Design review: an antibody Fv against a bacterial toxin-antitoxin repressor

This site asks a binder to satisfy mixed chemistry: a helix with charged and hydrophobic side chains lies beside a loop rich in amides and aromatic rings. Covering these polar groups strips away their water, a cost that suitable partners must repay. The target is a bacterial cytotoxic translational repressor of a toxin-antitoxin stability system.

Target sequence: MKWIIETTKKAGKQLNKLPESARLAYFTLAKEMELYGPYRTNWQHYGKLKNSDDCYHCHIVSGKPTYVVCWEIQDKKLKILEVYYVGTHENVPY

Starting Fv: VH: QVQLVQSGAEVKKPGESVKVSCKASGYTFTDYVIHWVRQAPGQGLEWMGWILNDDRDTQYNEKFKGRVTITADKSTSTAYMELSSLRSEDTAVYYCARMNKTEAYWGQGTTVTVSS VL: DIQMTQSPSSLSASVGDRVTITCKASQNILLNLAWYQQKPGKAPKLLISSASSLQSGVPSRFSGSGSGTDFTLTISSLQPEDFATYFCQQLMGEPLTFGQGTKVEIK

Here is the predicted structure of the unmutated complex.
């Protein structure tokens, strides 16, 4: 069963502002999570965020700038997660 | 330069346990997952599980769940894999690896021989 | 689980031959496919990441192609040092799985 990928309003706006390469990388990540879930150890700098039970991040474009995606698992049984940040490493919410 | 250096070969009897170490250097240990993979003589590779940071952030191959424990010590940048209730079919080379969609670094392997 | 099926399981070839090894995933893995070379007594060596990205220091005679479920490793002109076993591996979903391997032997 596929995962449902929700996006906060803020992350949706951030997504619209990405350069093409970062946006394509994001959609690749999102497709992977839809098909096979939130544990993306195949992505660089995948990790669980400090002081969180179910928040994760990875780098989708390395460089200047580095682009980062943050997501939270909302419901493991219903397979729902929410992307709440898509942007540069400089401005990450953690 | 990224390096993964594993502990030496082990000879065990059925029913015993083995704990293999994997010391990482050349990168920030807590930034990357360490995978454990084994290879029986003349056979293919079999994924056992991974750890990020500590035992709260692990995943295991269900085939080994209940017998394998993967841990890490951040202060020494060392991951460990412990396999209990050893059987003769557990005879294999055990590898740690740092791998993702763009790169892979493998330890040299640790031979574990299980014989009566 | 995502099963990875390699073909052939072994082959004999001469220096200078073009060698093609295929790998089929039981489910869509996008580009999450790596190719490894392994020689006896050694750890696997990554040749190709993300289906087609050649690793640094790997000779250009190695190439990878494919996406989704069907993938190919090609050695354009086989060299003496290329006699080894080759594995594909998917990194899309857990458990991470490997093809059974293709042993390339000298004819």

Nothing here is measured in a lab; every structure and effect is a computed prediction. Numbering runs sequentially along each chain, with no antibody scheme. Binder residues are marked heavy or light, and unmarked residues belong to the target. Each step edits the baseline, the best design so far, which is initially the starting Fv.

Step 1. Heavy p.Leu52Pro, p.Asp57Gly and p.Lys101Pro come together. Heavy Leu52 lies against Tyr46 and Gly47, and heavy Asp57 against Lys48. Heavy Lys101 forms a salt bridge with Glu32, contacts Asn42 and Trp43, and hydrogen-bonds to Asn42 backbone to backbone. The variant ranks far worse, and the model cannot place it reliably. Proline lacks both a charge and a backbone NH, a plausible problem at heavy 101, though any of the edits could distort a loop.

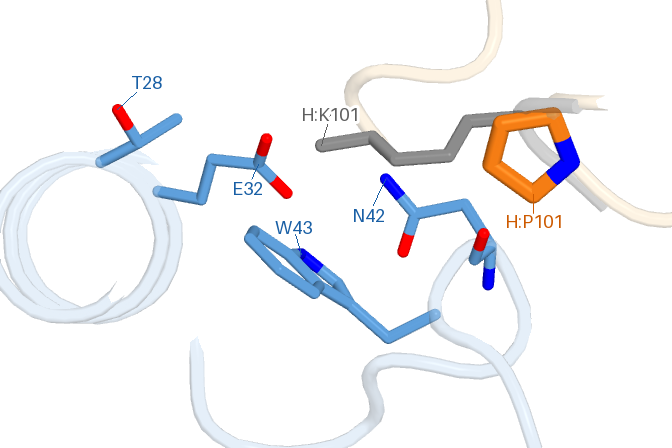
Heavy p.Lys101Pro is overlaid on the baseline pose near Glu32, Asn42 and Trp43, with the old side chain gray, the new one orange and target residues blue. Only one of the repeated predictions is pictured each time, with dashes for its possible hydrogen bonds; only those that persist from model to model count as bonds in the text.

Step 2. Heavy p.Leu52Ile alters the contact with Tyr46 and Gly47, while light p.Leu30Trp and p.Glu94Arg replace residues that only graze the helix and Tyr39, respectively. Predicted binding is reduced. Heavy Ile52 adds Lys48, light Trp30 meets Lys31 and Leu35, and light Arg94 rests on Tyr39. However, light Leu91 loses its backbone hydrogen bond to Asn42 and light Met92 leaves Leu35, suggesting that the new contacts displace more useful ones.

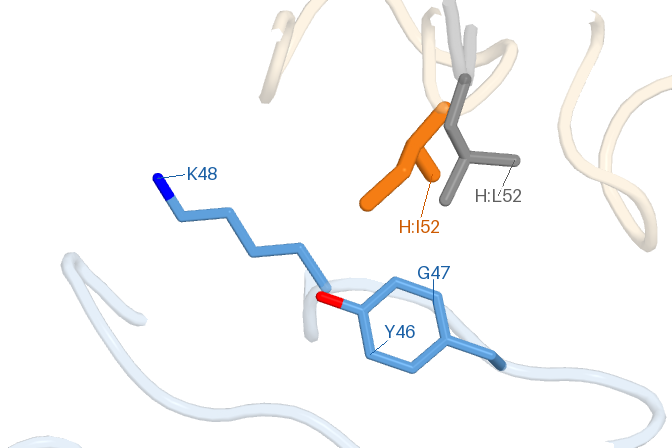
Heavy p.Leu52Ile is shown beside Tyr46, Gly47 and Lys48.

Step 3. Light p.Leu30Ile and p.Asn32Ser both fall in CDR-L1, where light Leu30 skims the helix and light Asn32 hydrogen-bonds to Glu32 and Asn42. The pair is predicted to be harmful. Light Ile30 hardly reaches Glu32, light Ser32 bonds only to Asn42, and packing on Leu35 and Tyr46 is trimmed elsewhere. Serine is probably too short to link helix and loop.

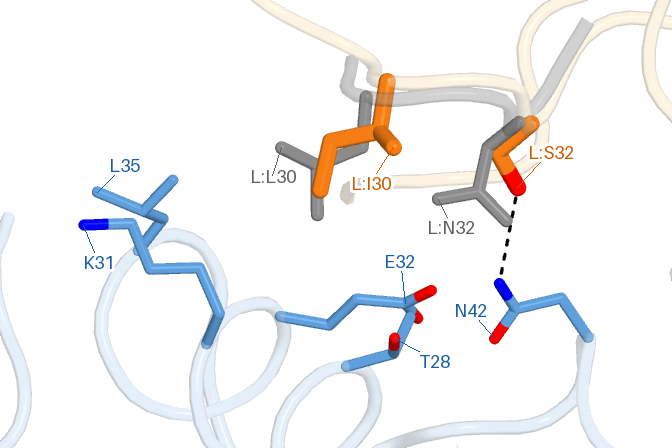
Light p.Asn32Ser and p.Leu30Ile appear with Lys31, Glu32, Leu35 and Asn42.

Step 4. Heavy p.Asp31Tyr and light p.Glu94Ser replace peripheral acids, the first brushing His45 and Tyr46, the second Tyr39. Predicted binding is improved, and both edits enter the baseline. Heavy Tyr31 settles against His45, which heavy Tyr32 releases, while light Ser94 has no lasting contact. The gain may come from ring packing or from shedding acids that lack partners.

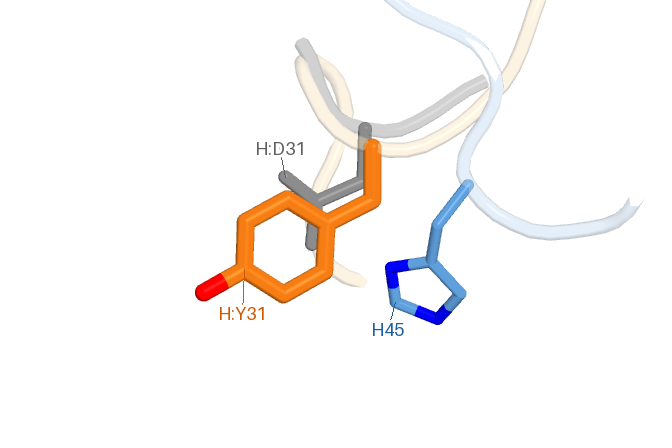
Heavy p.Asp31Tyr is drawn next to His45.

Step 5. Heavy p.Val33Ile enlarges a residue resting on Thr41, and light p.Asn32Gln lengthens the amide linking Glu32 and Asn42. This design ranks worse. Heavy Ile33 reaches Tyr46 and light Gln32 keeps its hydrogen bonds, but heavy Lys101 loses its salt bridge and heavy Thr102 its bond to Gln44. The longer amide now presses on Glu32 and may disturb its pairing with the lysine.

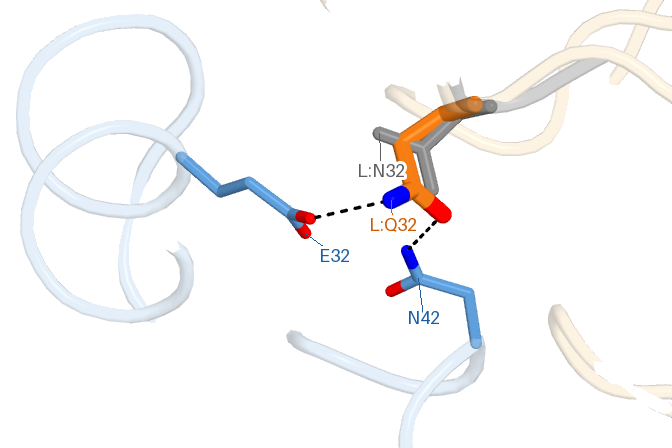
Light p.Asn32Gln is shown with Glu32 and Asn42.

Step 6. Light p.Leu91Ile changes a CDR-L3 residue whose backbone hydrogen-bonds to Asn42. Predicted binding is essentially unchanged, so the baseline keeps leucine. Light Ile91 retains the bond and adds packing against Asn42. A main-chain interaction presumably tolerates either of these similar side chains.

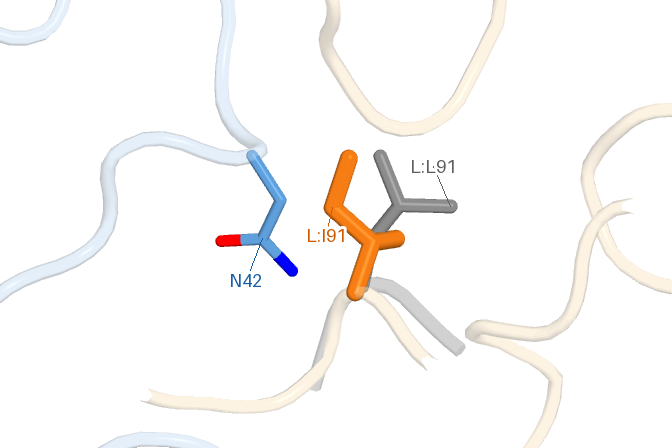
Light p.Leu91Ile appears beside Asn42.

Step 7. Heavy p.Leu52Met accompanies light p.Met92Arg. Heavy Leu52 touches Gly47; light Met92 lies across Glu32, Leu35 and Tyr36, with a backbone hydrogen bond to Arg40. Predicted binding is sharply reduced. Heavy Met52 still touches Gly47, but light Arg92 gives up Leu35 and forms a salt bridge with Glu32, while heavy Lys101 loses its own. The arginine seems to compete for an acid that is already paired, at the expense of hydrophobic contact.

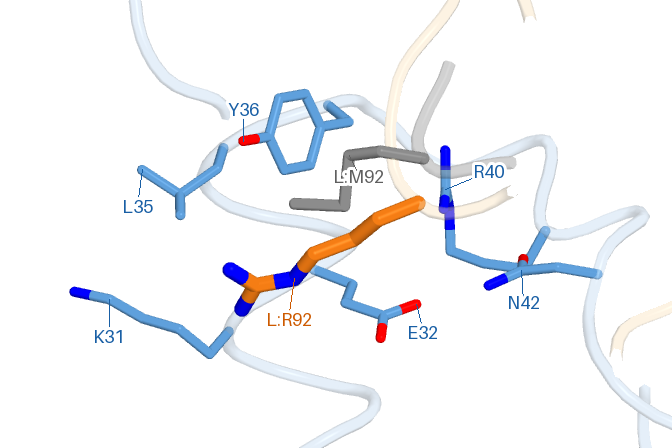
Light p.Met92Arg is drawn among Glu32, Leu35, Tyr36 and Arg40.

Step 8. The sole edit is heavy p.Lys101Thr, at the CDR-H3 residue that pairs with Glu32 and lies along Asn42 and Trp43. It is predicted to be harmful. Heavy Thr101 holds Asn42 and adds a hydrogen bond to its backbone, but reaches neither Glu32 nor Trp43. This isolates the value of the lysine, which likely lies in its length and charge.

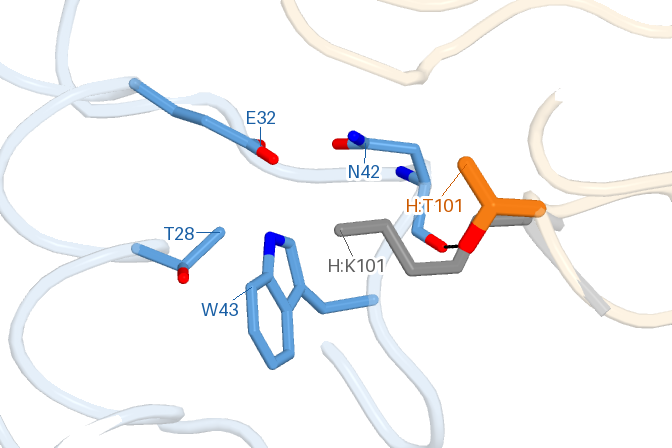
Heavy p.Lys101Thr is shown with Thr28, Glu32, Asn42 and Trp43.

Step 9. Heavy p.Leu52Glu puts an acid at the contact with Gly47, and light p.Asn32His replaces the amide bonded to Glu32 and Asn42. The result ranks far worse. No dependable pose emerges, so contacts cannot explain it. An unpaired charge and a ring in a tight polar space are both possible causes.

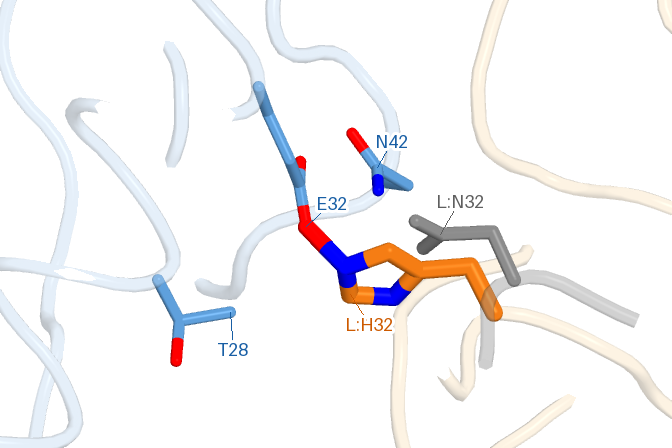
Light p.Asn32His appears near Thr28, Glu32 and Asn42.

Step 10. Light p.Leu30Tyr, p.Asn32Arg and p.Met92Tyr all face the helix. In the baseline, light Leu30 touches Lys31, light Asn32 links Glu32 with Asn42, and light Met92 covers Glu32, Leu35 and Tyr36. Together the edits are predicted to be very harmful, leaving the binding geometry uncertain. Their combined bulk may keep the light chain from seating.

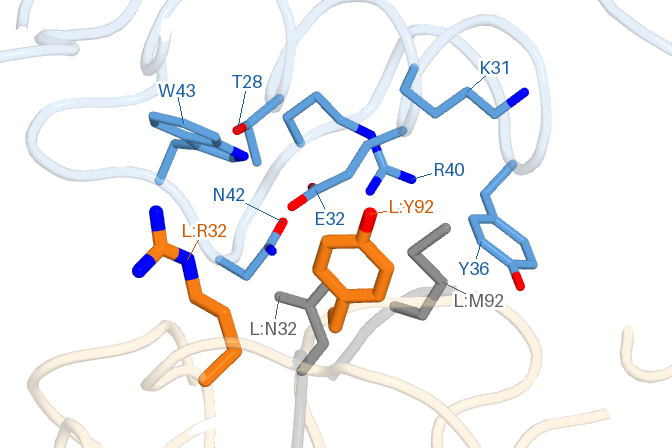
Light p.Met92Tyr and p.Asn32Arg are drawn with Lys31, Glu32, Tyr36 and Asn42.

Step 11. Heavy p.Trp50Glu replaces the ring against Thr41, and heavy p.Lys101Asn replaces the salt-bridge partner of Glu32. Predicted binding is reduced. Heavy Glu50 scarcely meets Thr41, and heavy Asn101 holds Asn42 without reaching Glu32 or Trp43. As in step 8, a short polar residue seems a poor substitute for lysine; any separate cost of losing the tryptophan is unresolved.

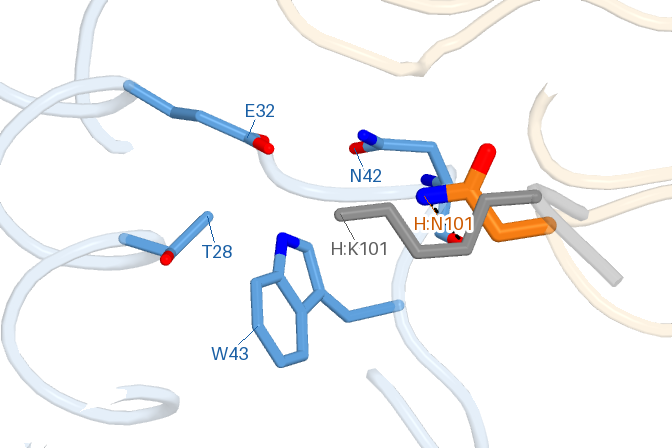
Heavy p.Lys101Asn is shown near Glu32, Asn42 and Trp43.

Step 12. Heavy p.Gln59Leu alters a glancing contact with Tyr39, and light p.Met92Asn alters the side chain spanning Glu32, Leu35 and Tyr36. The pair ranks far worse. Heavy Leu59 makes no stable contact, and light Asn92 keeps only Tyr36 and the backbone bond to Arg40. Heavy Thr102 also releases Gln44. Lost nonpolar cover on the helix is the likeliest explanation.

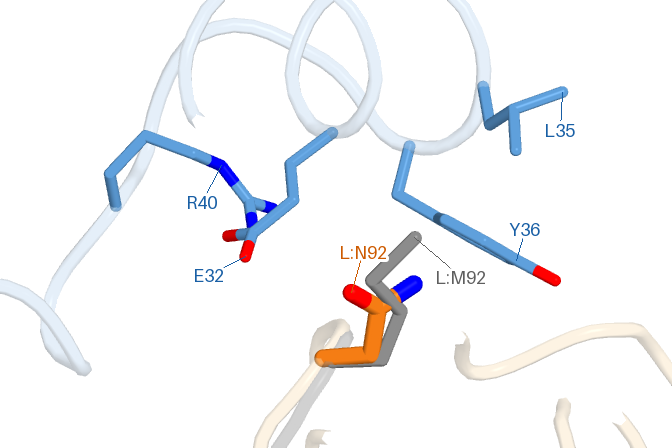
Light p.Met92Asn appears with Glu32, Leu35, Tyr36 and Arg40.

Step 13. Heavy p.Val33Phe changes the residue against Thr41, while heavy p.Lys101Leu changes the one engaging Glu32, Asn42 and Trp43. Predicted binding is greatly reduced, and the modelled complex is too uncertain to read. Leucine cannot form the salt bridge, and phenylalanine may be too large for the space beside Thr41.

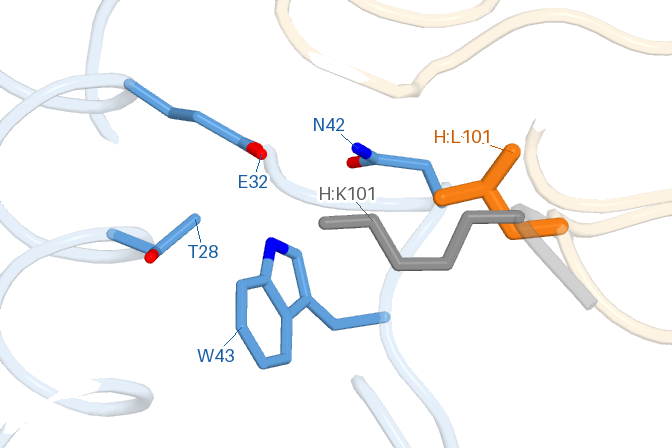
Heavy p.Lys101Leu is drawn alongside Glu32, Asn42 and Trp43.

Step 14. Heavy p.Val33Ile and p.Asn100Arg join light p.Leu91Ile. Heavy Val33 touches Thr41, while heavy Asn100 and light Leu91 both engage Asn42. The combination ranks worse. Heavy Ile33 adds Tyr46, heavy Arg100 trades Asn42 for Gln44, and light Ile91 behaves as before. Since the light edit alone is predicted to be harmless, suspicion falls on the arginine leaving Asn42 or on extra bulk at heavy 33.

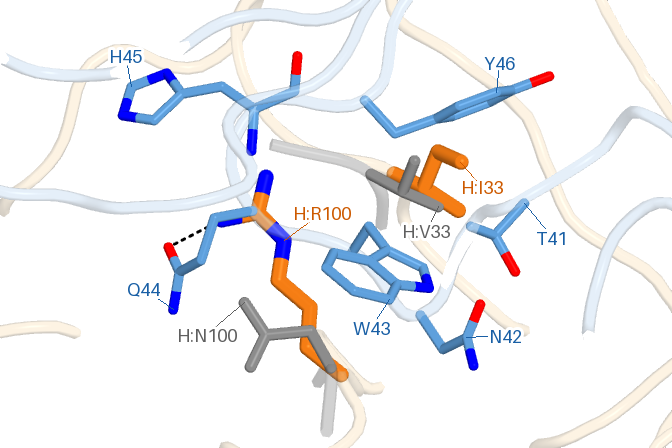
Heavy p.Asn100Arg and p.Val33Ile are shown with Thr41, Asn42, Gln44 and Tyr46.

Step 15. Heavy p.Met99Tyr and p.Glu103Asp change residues that just brush Thr41 and Gln44, respectively, and light p.Met92Tyr replaces the methionine lying on the helix. The set is predicted to be strongly harmful and yields no trustworthy pose. Light Tyr92 is shared with step 10, hinting that a rigid ring fits poorly there, although neither step isolates it.

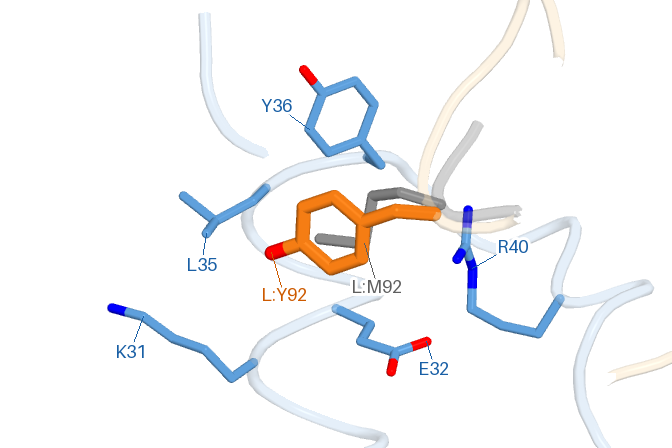
Light p.Met92Tyr appears among Glu32, Leu35, Tyr36 and Arg40.

Step 16. Heavy p.Ile34Met changes a CDR-H1 residue with no persistent target contact. It is predicted to be helpful and joins the baseline. Heavy Met34 also stays off the target; elsewhere, heavy Arg56 gains contact with Lys48 and heavy Thr102 loses its bond to Gln44. These contacts do not clearly explain the gain, which may reflect repacking beneath the loops.

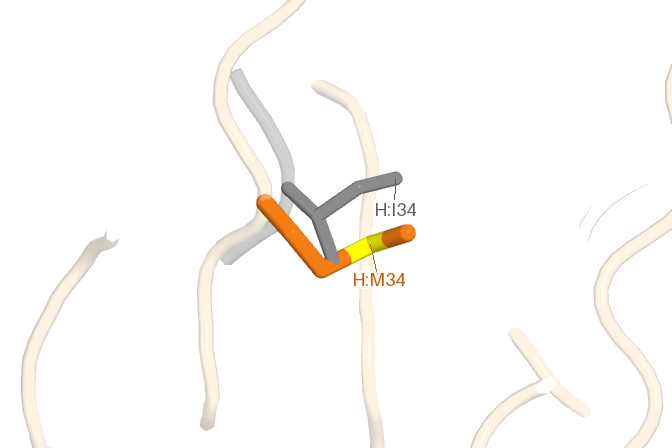
Heavy p.Ile34Met is shown with no target residue near enough to draw.

Step 17. Heavy p.Tyr31Lys, p.Asp55Ser and p.Asn100Ile span the heavy CDRs. Heavy Tyr31 rests on His45, heavy Asp55 has no regular partner, and heavy Asn100 touches Asn42 and, in this baseline, hydrogen-bonds to Gln44. The variant ranks better and becomes the baseline. Heavy Ile100 lies against Asn42 and Gln44, and heavy Tyr32 regains His45 as heavy Lys31 largely withdraws. Lys48 leaves heavy Leu52 and heavy Arg56 for contact with heavy Ser55 and a salt bridge with heavy Asp57. The new ion pair and the isoleucine packing may both contribute.

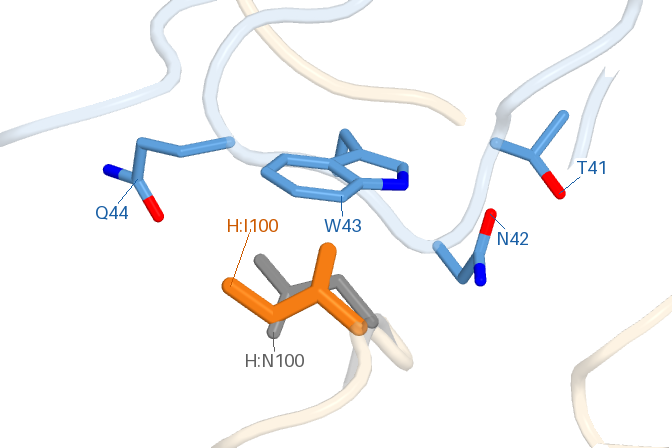
Heavy p.Asn100Ile is drawn with Thr41, Asn42, Trp43 and Gln44.

The step 17 design is the best overall and ranks far better than the start, with a confidently predicted interface. Relative to the starting Fv, it carries heavy p.Asp31Lys, p.Ile34Met, p.Asp55Ser and p.Asn100Ile, plus light p.Glu94Ser.

Final Fv: VH: QVQLVQSGAEVKKPGESVKVSCKASGYTFTKYVMHWVRQAPGQGLEWMGWILNDSRDTQYNEKFKGRVTITADKSTSTAYMELSSLRSEDTAVYYCARMIKTEAYWGQGTTVTVSS VL: DIQMTQSPSSLSASVGDRVTITCKASQNILLNLAWYQQKPGKAPKLLISSASSLQSGVPSRFSGSGSGTDFTLTISSLQPEDFATYFCQQLMGSPLTFGQGTKVEIK

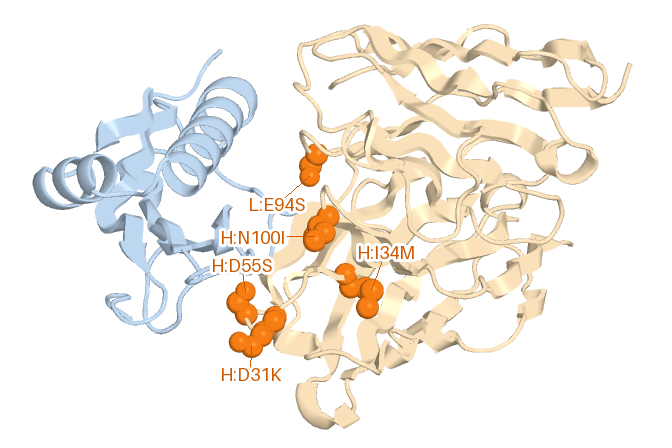
The whole final complex shows the target in pale blue, the binder in pale orange and the side chains that differ from the start as orange spheres.

The predictions favor a binder built around Glu32 and Asn42. Heavy Lys101 supplies a long, positive side chain that engages both, and light Asn32 links them with a compact amide. Light Met92 lays a flexible, nonpolar chain across Glu32, Leu35 and Tyr36, while light 91 bonds to Asn42 through its backbone and accepts leucine or isoleucine. The preference for lysine has direct support from a single edit; those at light 32 and 92 are inferred from combinations.

Around this core, the favored design keeps heavy Val33 and heavy Trp50 on Thr41, heavy Tyr32 on His45, heavy Leu52 on Tyr46, and light Ile2 and light Gln27 on Tyr36. It also has isoleucine at heavy 100, methionine at heavy 34 and fewer unpaired acids at the rim, while retaining heavy Asp57 opposite Lys48. The predictions argue against a second positive charge competing for Glu32, added bulk at heavy 33 or light 32, and new peripheral contacts gained at the cost of the central polar network.